# Mutating a minibinder against a HicB antitoxin

The target is a type II toxin-antitoxin system HicB family antitoxin from Lactobacillus.

Target sequence: MQEKDLLTYPVVIWPAEKGYNVFVPDLRANGLATQGTSLDNAIYMAGDLIGCMLADTTNYPKATPLDEVVIPAEAKKAITTLISINIKDYRNGDEYDEK

Starting binder sequence: LNGYKSVEEFIRDARRRLEELKNARDLSDEERQQALADLIIAIWPVIVFEPLTPRQKRELKAIARESYKAATS

Here is the predicted structure of the unmutated complex.
Amino acid sequence: MQEKDLLTYPVVIWPAEKGYNVFVPDLRANGLATQGTSLDNAIYMAGDLIGCMLADTTNYPKATPLDEVVIPAEAKKAITTLISINIKDYRNGDEYDEK
Amino acid sequence: LNGYKSVEEFIRDARRRLEELKNARDLSDEERQQALADLIIAIWPVIVFEPLTPRQKRELKAIARESYKAATS
Repeated sequence: MQEKDLLTYPVVIWPAEKGYNVFVPDLRANGLATQGTSLDNAIYMAGDLIGCMLADTTNYPKATPLDEVVIPAEAKKAITTLISINIKDYRNGDEYDEK
Repeated sequence: LNGYKSVEEFIRDARRRLEELKNARDLSDEERQQALADLIIAIWPVIVFEPLTPRQKRELKAIARESYKAATS
């Protein structure tokens, strides 16, 4: 795996009524959201969202520095963290999600 | 699936909504881009929480990816 294939983005994660909410501020101008069933799953699903959305692009959005991320007002008890994925895992056009 | 009786109904509605948004003339570019993003945001919890066949998962991810391209192009 070449380090050039790693894409790294900050995410905001906070508890929801069921599981956890995830916000990825850089995937578009106003960000994108997903969820997970647990914190570990939320981290996985954040990477899955990033990879799925960016697999067919030639221009990757600029990553917001972790300390500049704006936490959504509804995100009570949020954490922020960096998520890295290998974009090659998504470029194959693979229709199956590898866990 | 709030308001939907099956994953298949959700998929059909999501595809229809995507096509409507790609052709929308009564929305500003910003409104259209946000509505496409809202579609992705609605799709991903179904992928996370619902039992899906491989085909259903592929179709939902395809709709989401098409929506993202439309929203960011």

All structures and outcomes here are computed predictions rather than measurements, and real binding may differ.

## Variant 1: p.Ile40Trp

The starting design is the first parent. Its Ile40, in helix 2, rests against target Leu32 and Met53, and this mutation replaces it with tryptophan. Computed binding goes down sharply. The binder can no longer be placed reliably on the target, which suggests that the double ring is too large for this hydrophobic site.

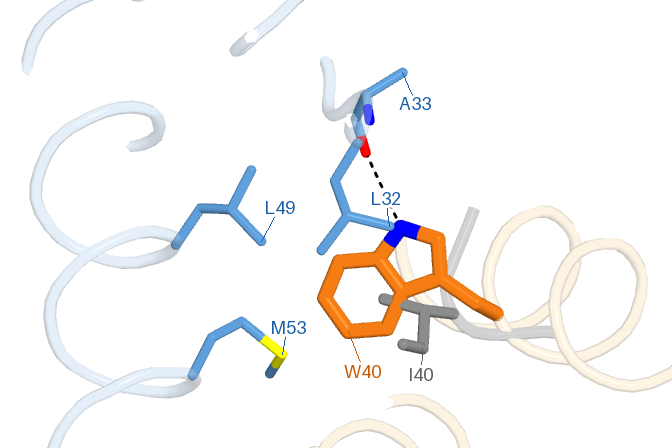
Close-up of p.Ile40Trp, with the old side chain in gray, the new one in orange, and target Leu32, Ala33, Leu49 and Met53 in blue. Throughout, dashed lines are the polar contacts of just the one model drawn; the text counts only contacts that most of the models share.

## Variant 2: p.Ile40Phe

Phenylalanine now takes the place of binder Ile40 beside target Leu32 and Met53. The result is another steep fall in computed binding, with no dependable binding arrangement. Both residues are hydrophobic, so the likely difficulty is the ring's size or shape.

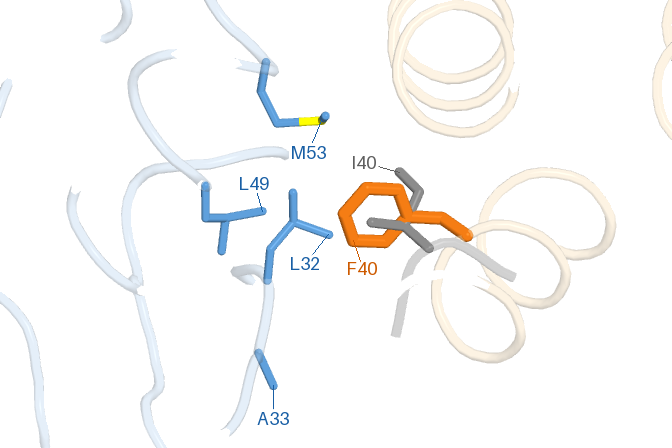
The p.Ile40Phe mutation with target Leu32, Ala33, Leu49 and Met53.

## Variant 3: p.Arg58Ala

Binder Arg58, in helix 3, only grazes target Tyr96. Shortening it to alanine leaves computed binding about level. Ala58 makes marginal contact with target Asp94, and binder Arg65 gains contact with target Asp56. The long side chain at position 58 appears dispensable.

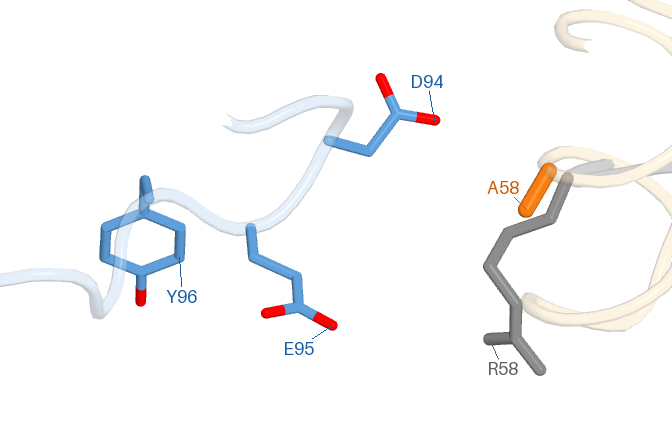
The p.Arg58Ala mutation with target Asp94, Glu95 and Tyr96.

## Variant 4: p.Lys57Gln

In helix 3, binder Lys57 lies against target Asp97 and forms a salt bridge with it. With neutral glutamine in its place, computed binding hardly moves. The bridge disappears and Gln57 merely brushes target Lys99, so this charge pair near the target's C terminus probably contributes little.

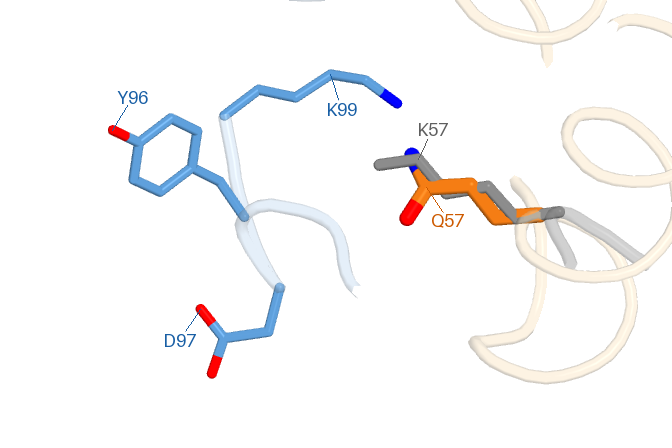
The p.Lys57Gln mutation with target Tyr96, Asp97 and Lys99.

## Variant 5: p.Arg58Lys

Lysine preserves the positive charge of binder Arg58, which skims target Tyr96. Computed binding stays about the same, although Lys58 forms a salt bridge with target Asp94. Competition from water may offset much of the attraction between these charges.

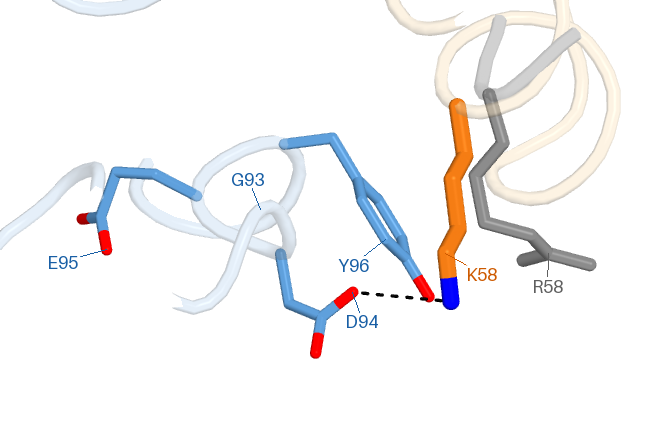
The p.Arg58Lys mutation with target Gly93, Asp94, Glu95 and Tyr96.

## Variant 6: p.Glu66Asp

Binder Glu66, in helix 3, has no persistent partner on the target and is shortened to aspartate. There is no appreciable change in computed binding. Asp66 also lacks a partner, so the mutation presumably leaves the interface undisturbed.

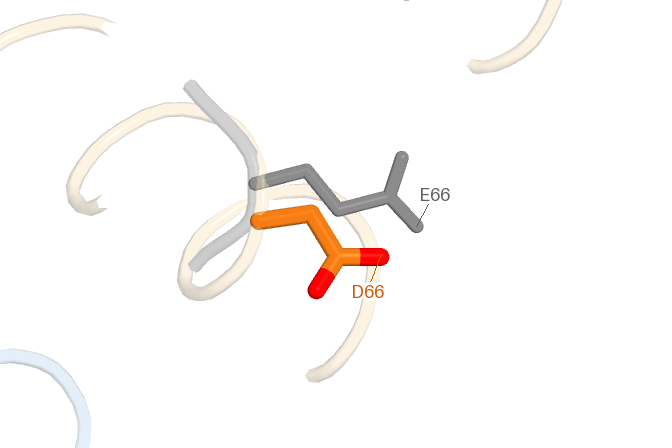
The p.Glu66Asp mutation, with no target residue near enough to draw.

## Variant 7: p.Phe49Ile

The ring of binder Phe49, in helix 2, lies against target Gln35 and Thr37. When isoleucine replaces it, computed binding holds steady. Ile49 makes no lasting target contact, and binder Trp44 loses its hydrogen bond to target Thr34. These interactions seem to add little in this parent.

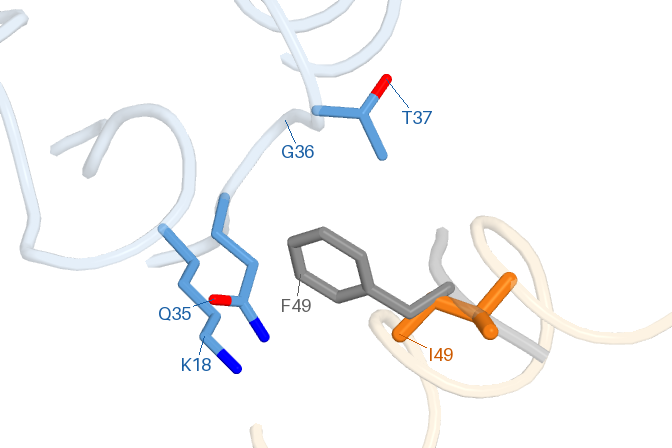
The p.Phe49Ile mutation with target Lys18, Gln35, Gly36 and Thr37.

## Variant 8: p.Phe49Tyr

This mutation adds a hydroxyl to binder Phe49, the ring touching target Gln35 and Thr37. Computed binding is essentially unchanged. Tyr49 keeps both contacts and forms hydrogen bonds to target Gln35 and the backbone of target Lys18. The new bonds may only repay the cost of taking polar groups out of water.

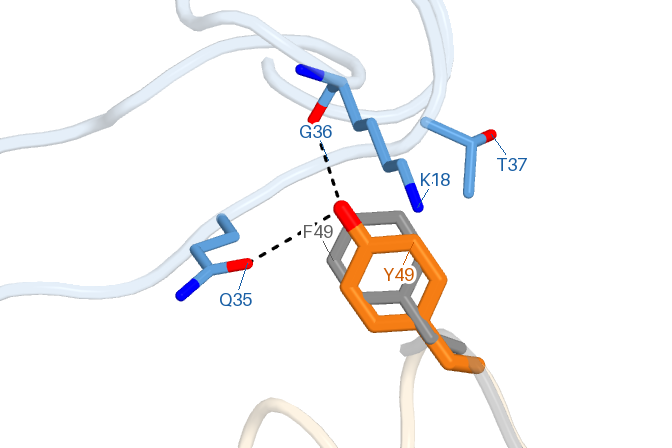
The p.Phe49Tyr mutation with target Lys18, Gln35, Gly36 and Thr37.

## Variant 9: p.Ala64Arg

Binder Ala64, in helix 3, makes light contact with target Met53. Arginine here sends computed binding far down, and the binder's placement becomes uncertain. A long, charged side chain probably finds neither room nor a suitable partner beside the target's methionine.

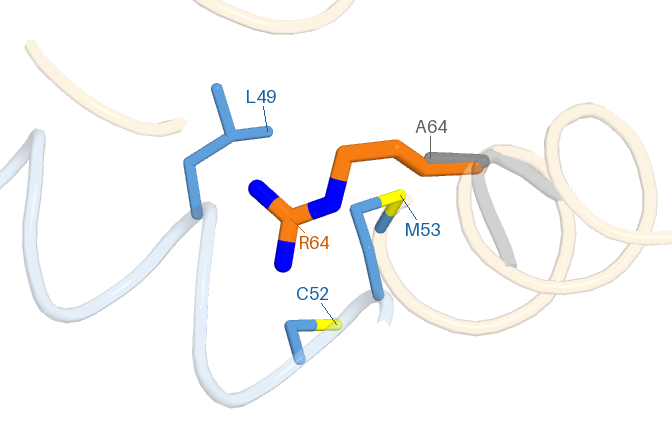
The p.Ala64Arg variant laid onto the parent's pose, with target Leu49, Cys52 and Met53.

## Variant 10: p.Ile40Val

Valine removes one carbon from binder Ile40, which contacts target Leu32 and Met53. Computed binding remains close to the parent's. Val40 still meets Leu32 but no longer reaches Met53. Taken with the aromatic variants, this suggests a site that tolerates a little empty space much more readily than added bulk.

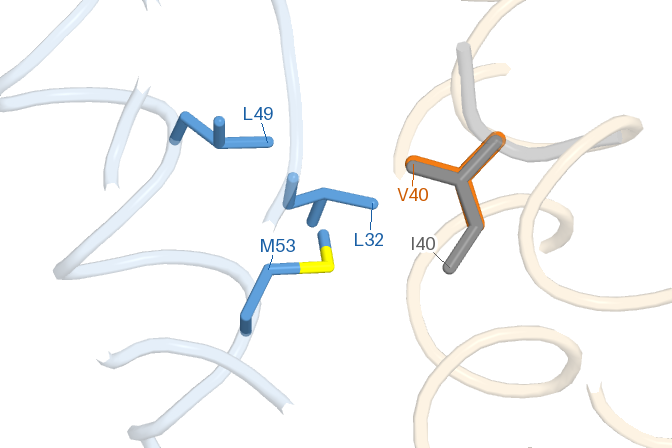
The p.Ile40Val mutation with target Leu32, Leu49 and Met53.

## Variant 11: p.Tyr68Arg

Binder Tyr68, in helix 3, nestles among target Leu27, Leu32, Met53 and Leu54 and hydrogen-bonds to the Leu27 backbone. On mutation to arginine, computed binding drops steeply. No well-defined complex emerges, plausibly because a charged group cannot stand in for a ring in such a hydrophobic patch.

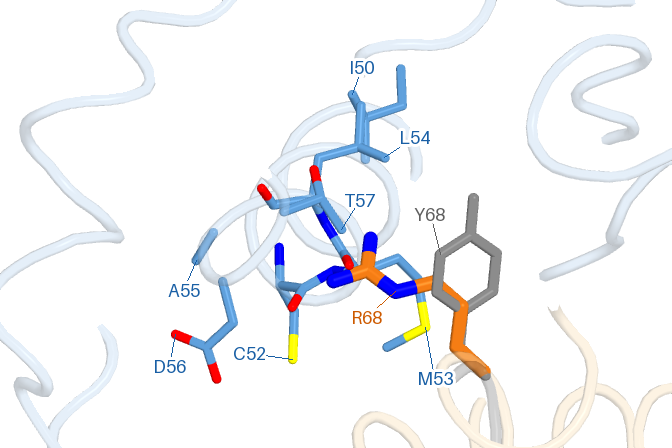
The p.Tyr68Arg variant laid onto the parent's pose, with target residues including Met53, Leu54 and Asp56.

## Variant 12: p.Lys69Met

Binder Lys69, in helix 3, leans on target Asp56 and forms a salt bridge with it. Methionine offers a similar shape without the charge. Computed binding shows little response. Met69 retains only a glancing contact with Asp56, suggesting that this bridge is also expendable.

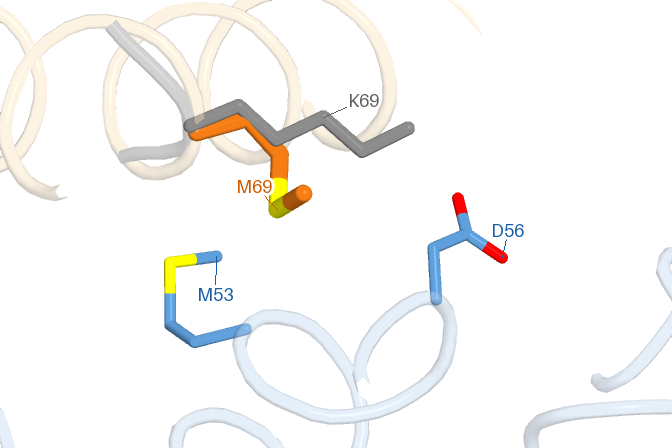
The p.Lys69Met mutation with target Met53 and Asp56.

## Variant 13: p.Tyr68Phe

Phenylalanine removes the hydroxyl from binder Tyr68, the residue that sits in the hydrophobic patch and bonds to the backbone of target Leu27. Computed binding is about equal to the parent's. Phe68 loses the hydrogen bond but still touches target Leu27, Leu32, Met53 and Leu54. Set beside the arginine result, this points to the ring's packing as the important contribution.

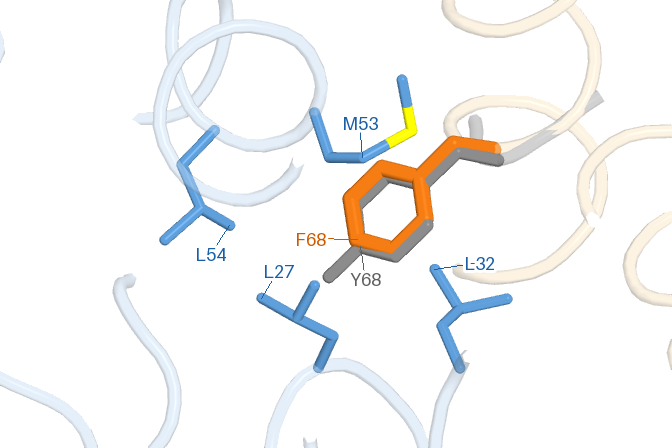
The p.Tyr68Phe mutation with target Leu27, Leu32, Met53 and Leu54.

## Variant 14: p.Trp44Tyr

The parent is still the starting design. Its Trp44, in helix 2, contacts target Thr34, Met45, Leu49, Cys52 and Met53 and hydrogen-bonds to Thr34. With tyrosine substituted, computed binding goes up by a large margin, and this variant becomes the parent.

Tyr44 stays against Thr34 on a target strand and Met45 and Leu49 on a target helix. It gives up Cys52 and Met53, and its hydrogen bond goes to target Asp48 instead of Thr34. A phenolic hydroxyl is a good donor to a carboxylate, and the smaller ring may also fit more easily. Either effect could underlie the gain.

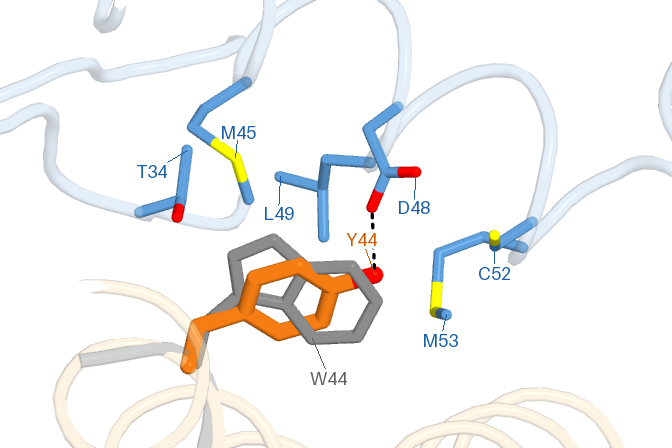
The p.Trp44Tyr mutation with target Thr34, Met45, Asp48, Leu49, Cys52 and Met53.

## Variant 15: p.Tyr44Ile

Isoleucine replaces the new parent's Tyr44, which touches target Thr34, Met45 and Leu49 and bonds to Asp48. A large loss of computed binding follows. Ile44 reaches only Thr34, and binder Ile40, Ile41 and Val48 lose contact with target Met53, Leu32 and Met45, respectively. An aromatic ring at position 44 seems to help seat the surrounding helix.

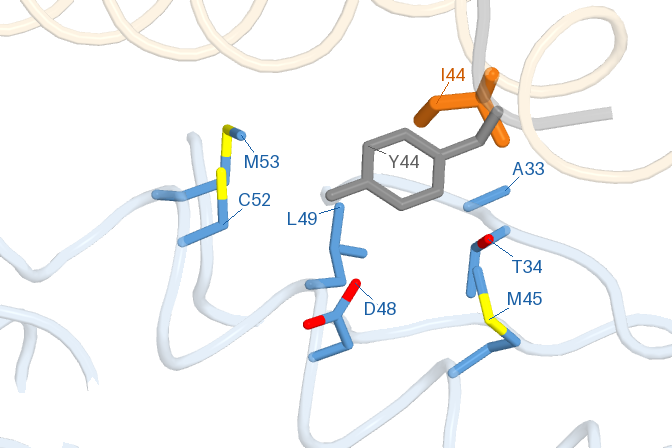
The p.Tyr44Ile mutation with target residues including Thr34, Met45, Asp48 and Leu49.

## Variant 16: p.Ala37Tyr

Binder Ala37, in helix 2, sits against Arg28 in a target loop. Enlarging it to tyrosine takes computed binding far below the parent's. Tyr37 still contacts Arg28, while binder Arg65 gains contact with target Asp56 and binder Phe49 loses its contact with target Lys18. Crowding is possible, but these modest shifts do not explain so large a fall.

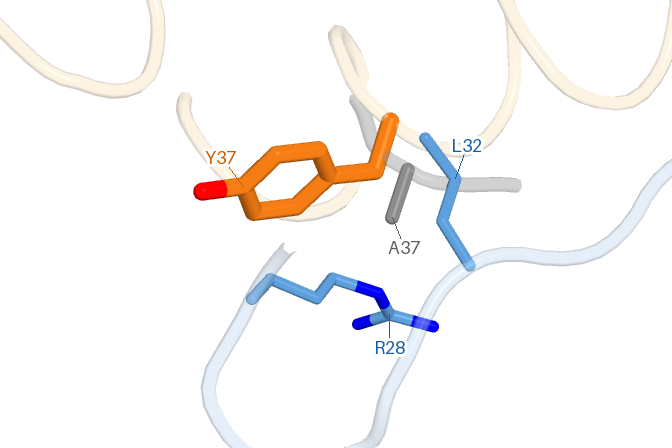
The p.Ala37Tyr mutation with target Arg28 and Leu32.

## Variant 17: p.Phe49Trp

In the parent carrying Tyr44, binder Phe49 touches target Lys18, Gln35 and Thr37. Changing it to tryptophan raises computed binding, and the mutation is kept.

Trp49 spreads across target loop residues Lys18, Gly19 and Thr37 and hydrogen-bonds to target Gln35, which binder Pro45 now contacts again. Tyr49 also bonds to Gln35 without a gain, so the broader ring may be what helps. That comparison is tentative because the two variants have different parents.

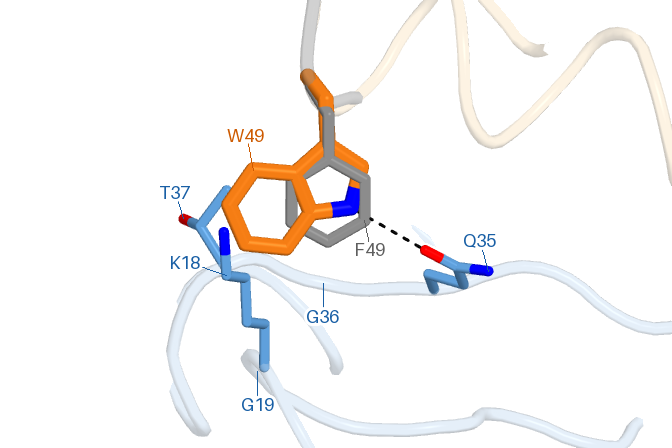
The p.Phe49Trp mutation with target Lys18, Gly19, Gln35, Gly36 and Thr37.

## The final design: p.Trp44Tyr + p.Phe49Trp

The best design overall carries p.Trp44Tyr + p.Phe49Trp. Its computed binding is far above that of the starting design, and its interface is predicted with confidence.

Final binder sequence: LNGYKSVEEFIRDARRRLEELKNARDLSDEERQQALADLIIAIYPVIVWEPLTPRQKRELKAIARESYKAATS

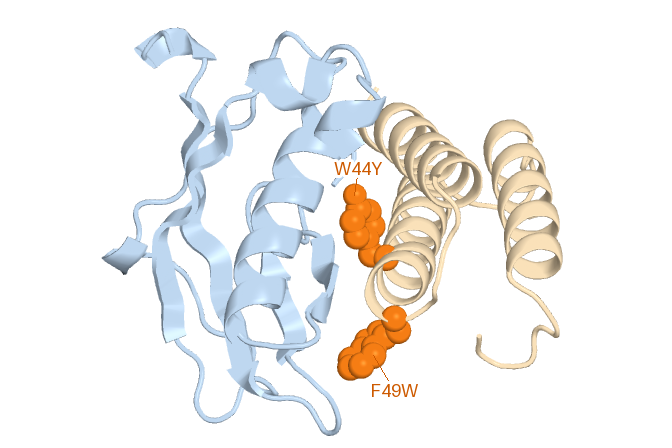
The whole final complex, with the target in pale blue, the binder in pale orange, and the side chains changed by p.Trp44Tyr + p.Phe49Trp as orange spheres.

## What this target wants from a binder

The predictions favor an interface built on binder positions 40, 44 and 68, with added support from 49. Position 44 calls for an aromatic ring, preferably tyrosine, which lies between the target's strand and helix and bonds to target Asp48. Position 68 accepts tyrosine or phenylalanine against target Leu27, Leu32, Met53 and Leu54, and position 40 suits a compact branched residue, isoleucine or valine. Position 49 is tolerant, but tryptophan there improves computed binding alongside Tyr44.

In the final model, binder Gln34 also hydrogen-bonds to target Arg28, binder Pro45 and Val48 rest on target Gln35, and binder Lys61 forms a salt bridge with target Asp48. No variant tests these positions. The mutations tried at binder positions 57, 58, 66 and 69 make little predicted difference, even when they add or remove a salt bridge.

The predictions disfavor aromatic bulk at binder positions 37 and 40, arginine at 64 or 68 beside the target's hydrophobic patch, and loss of the ring at 44.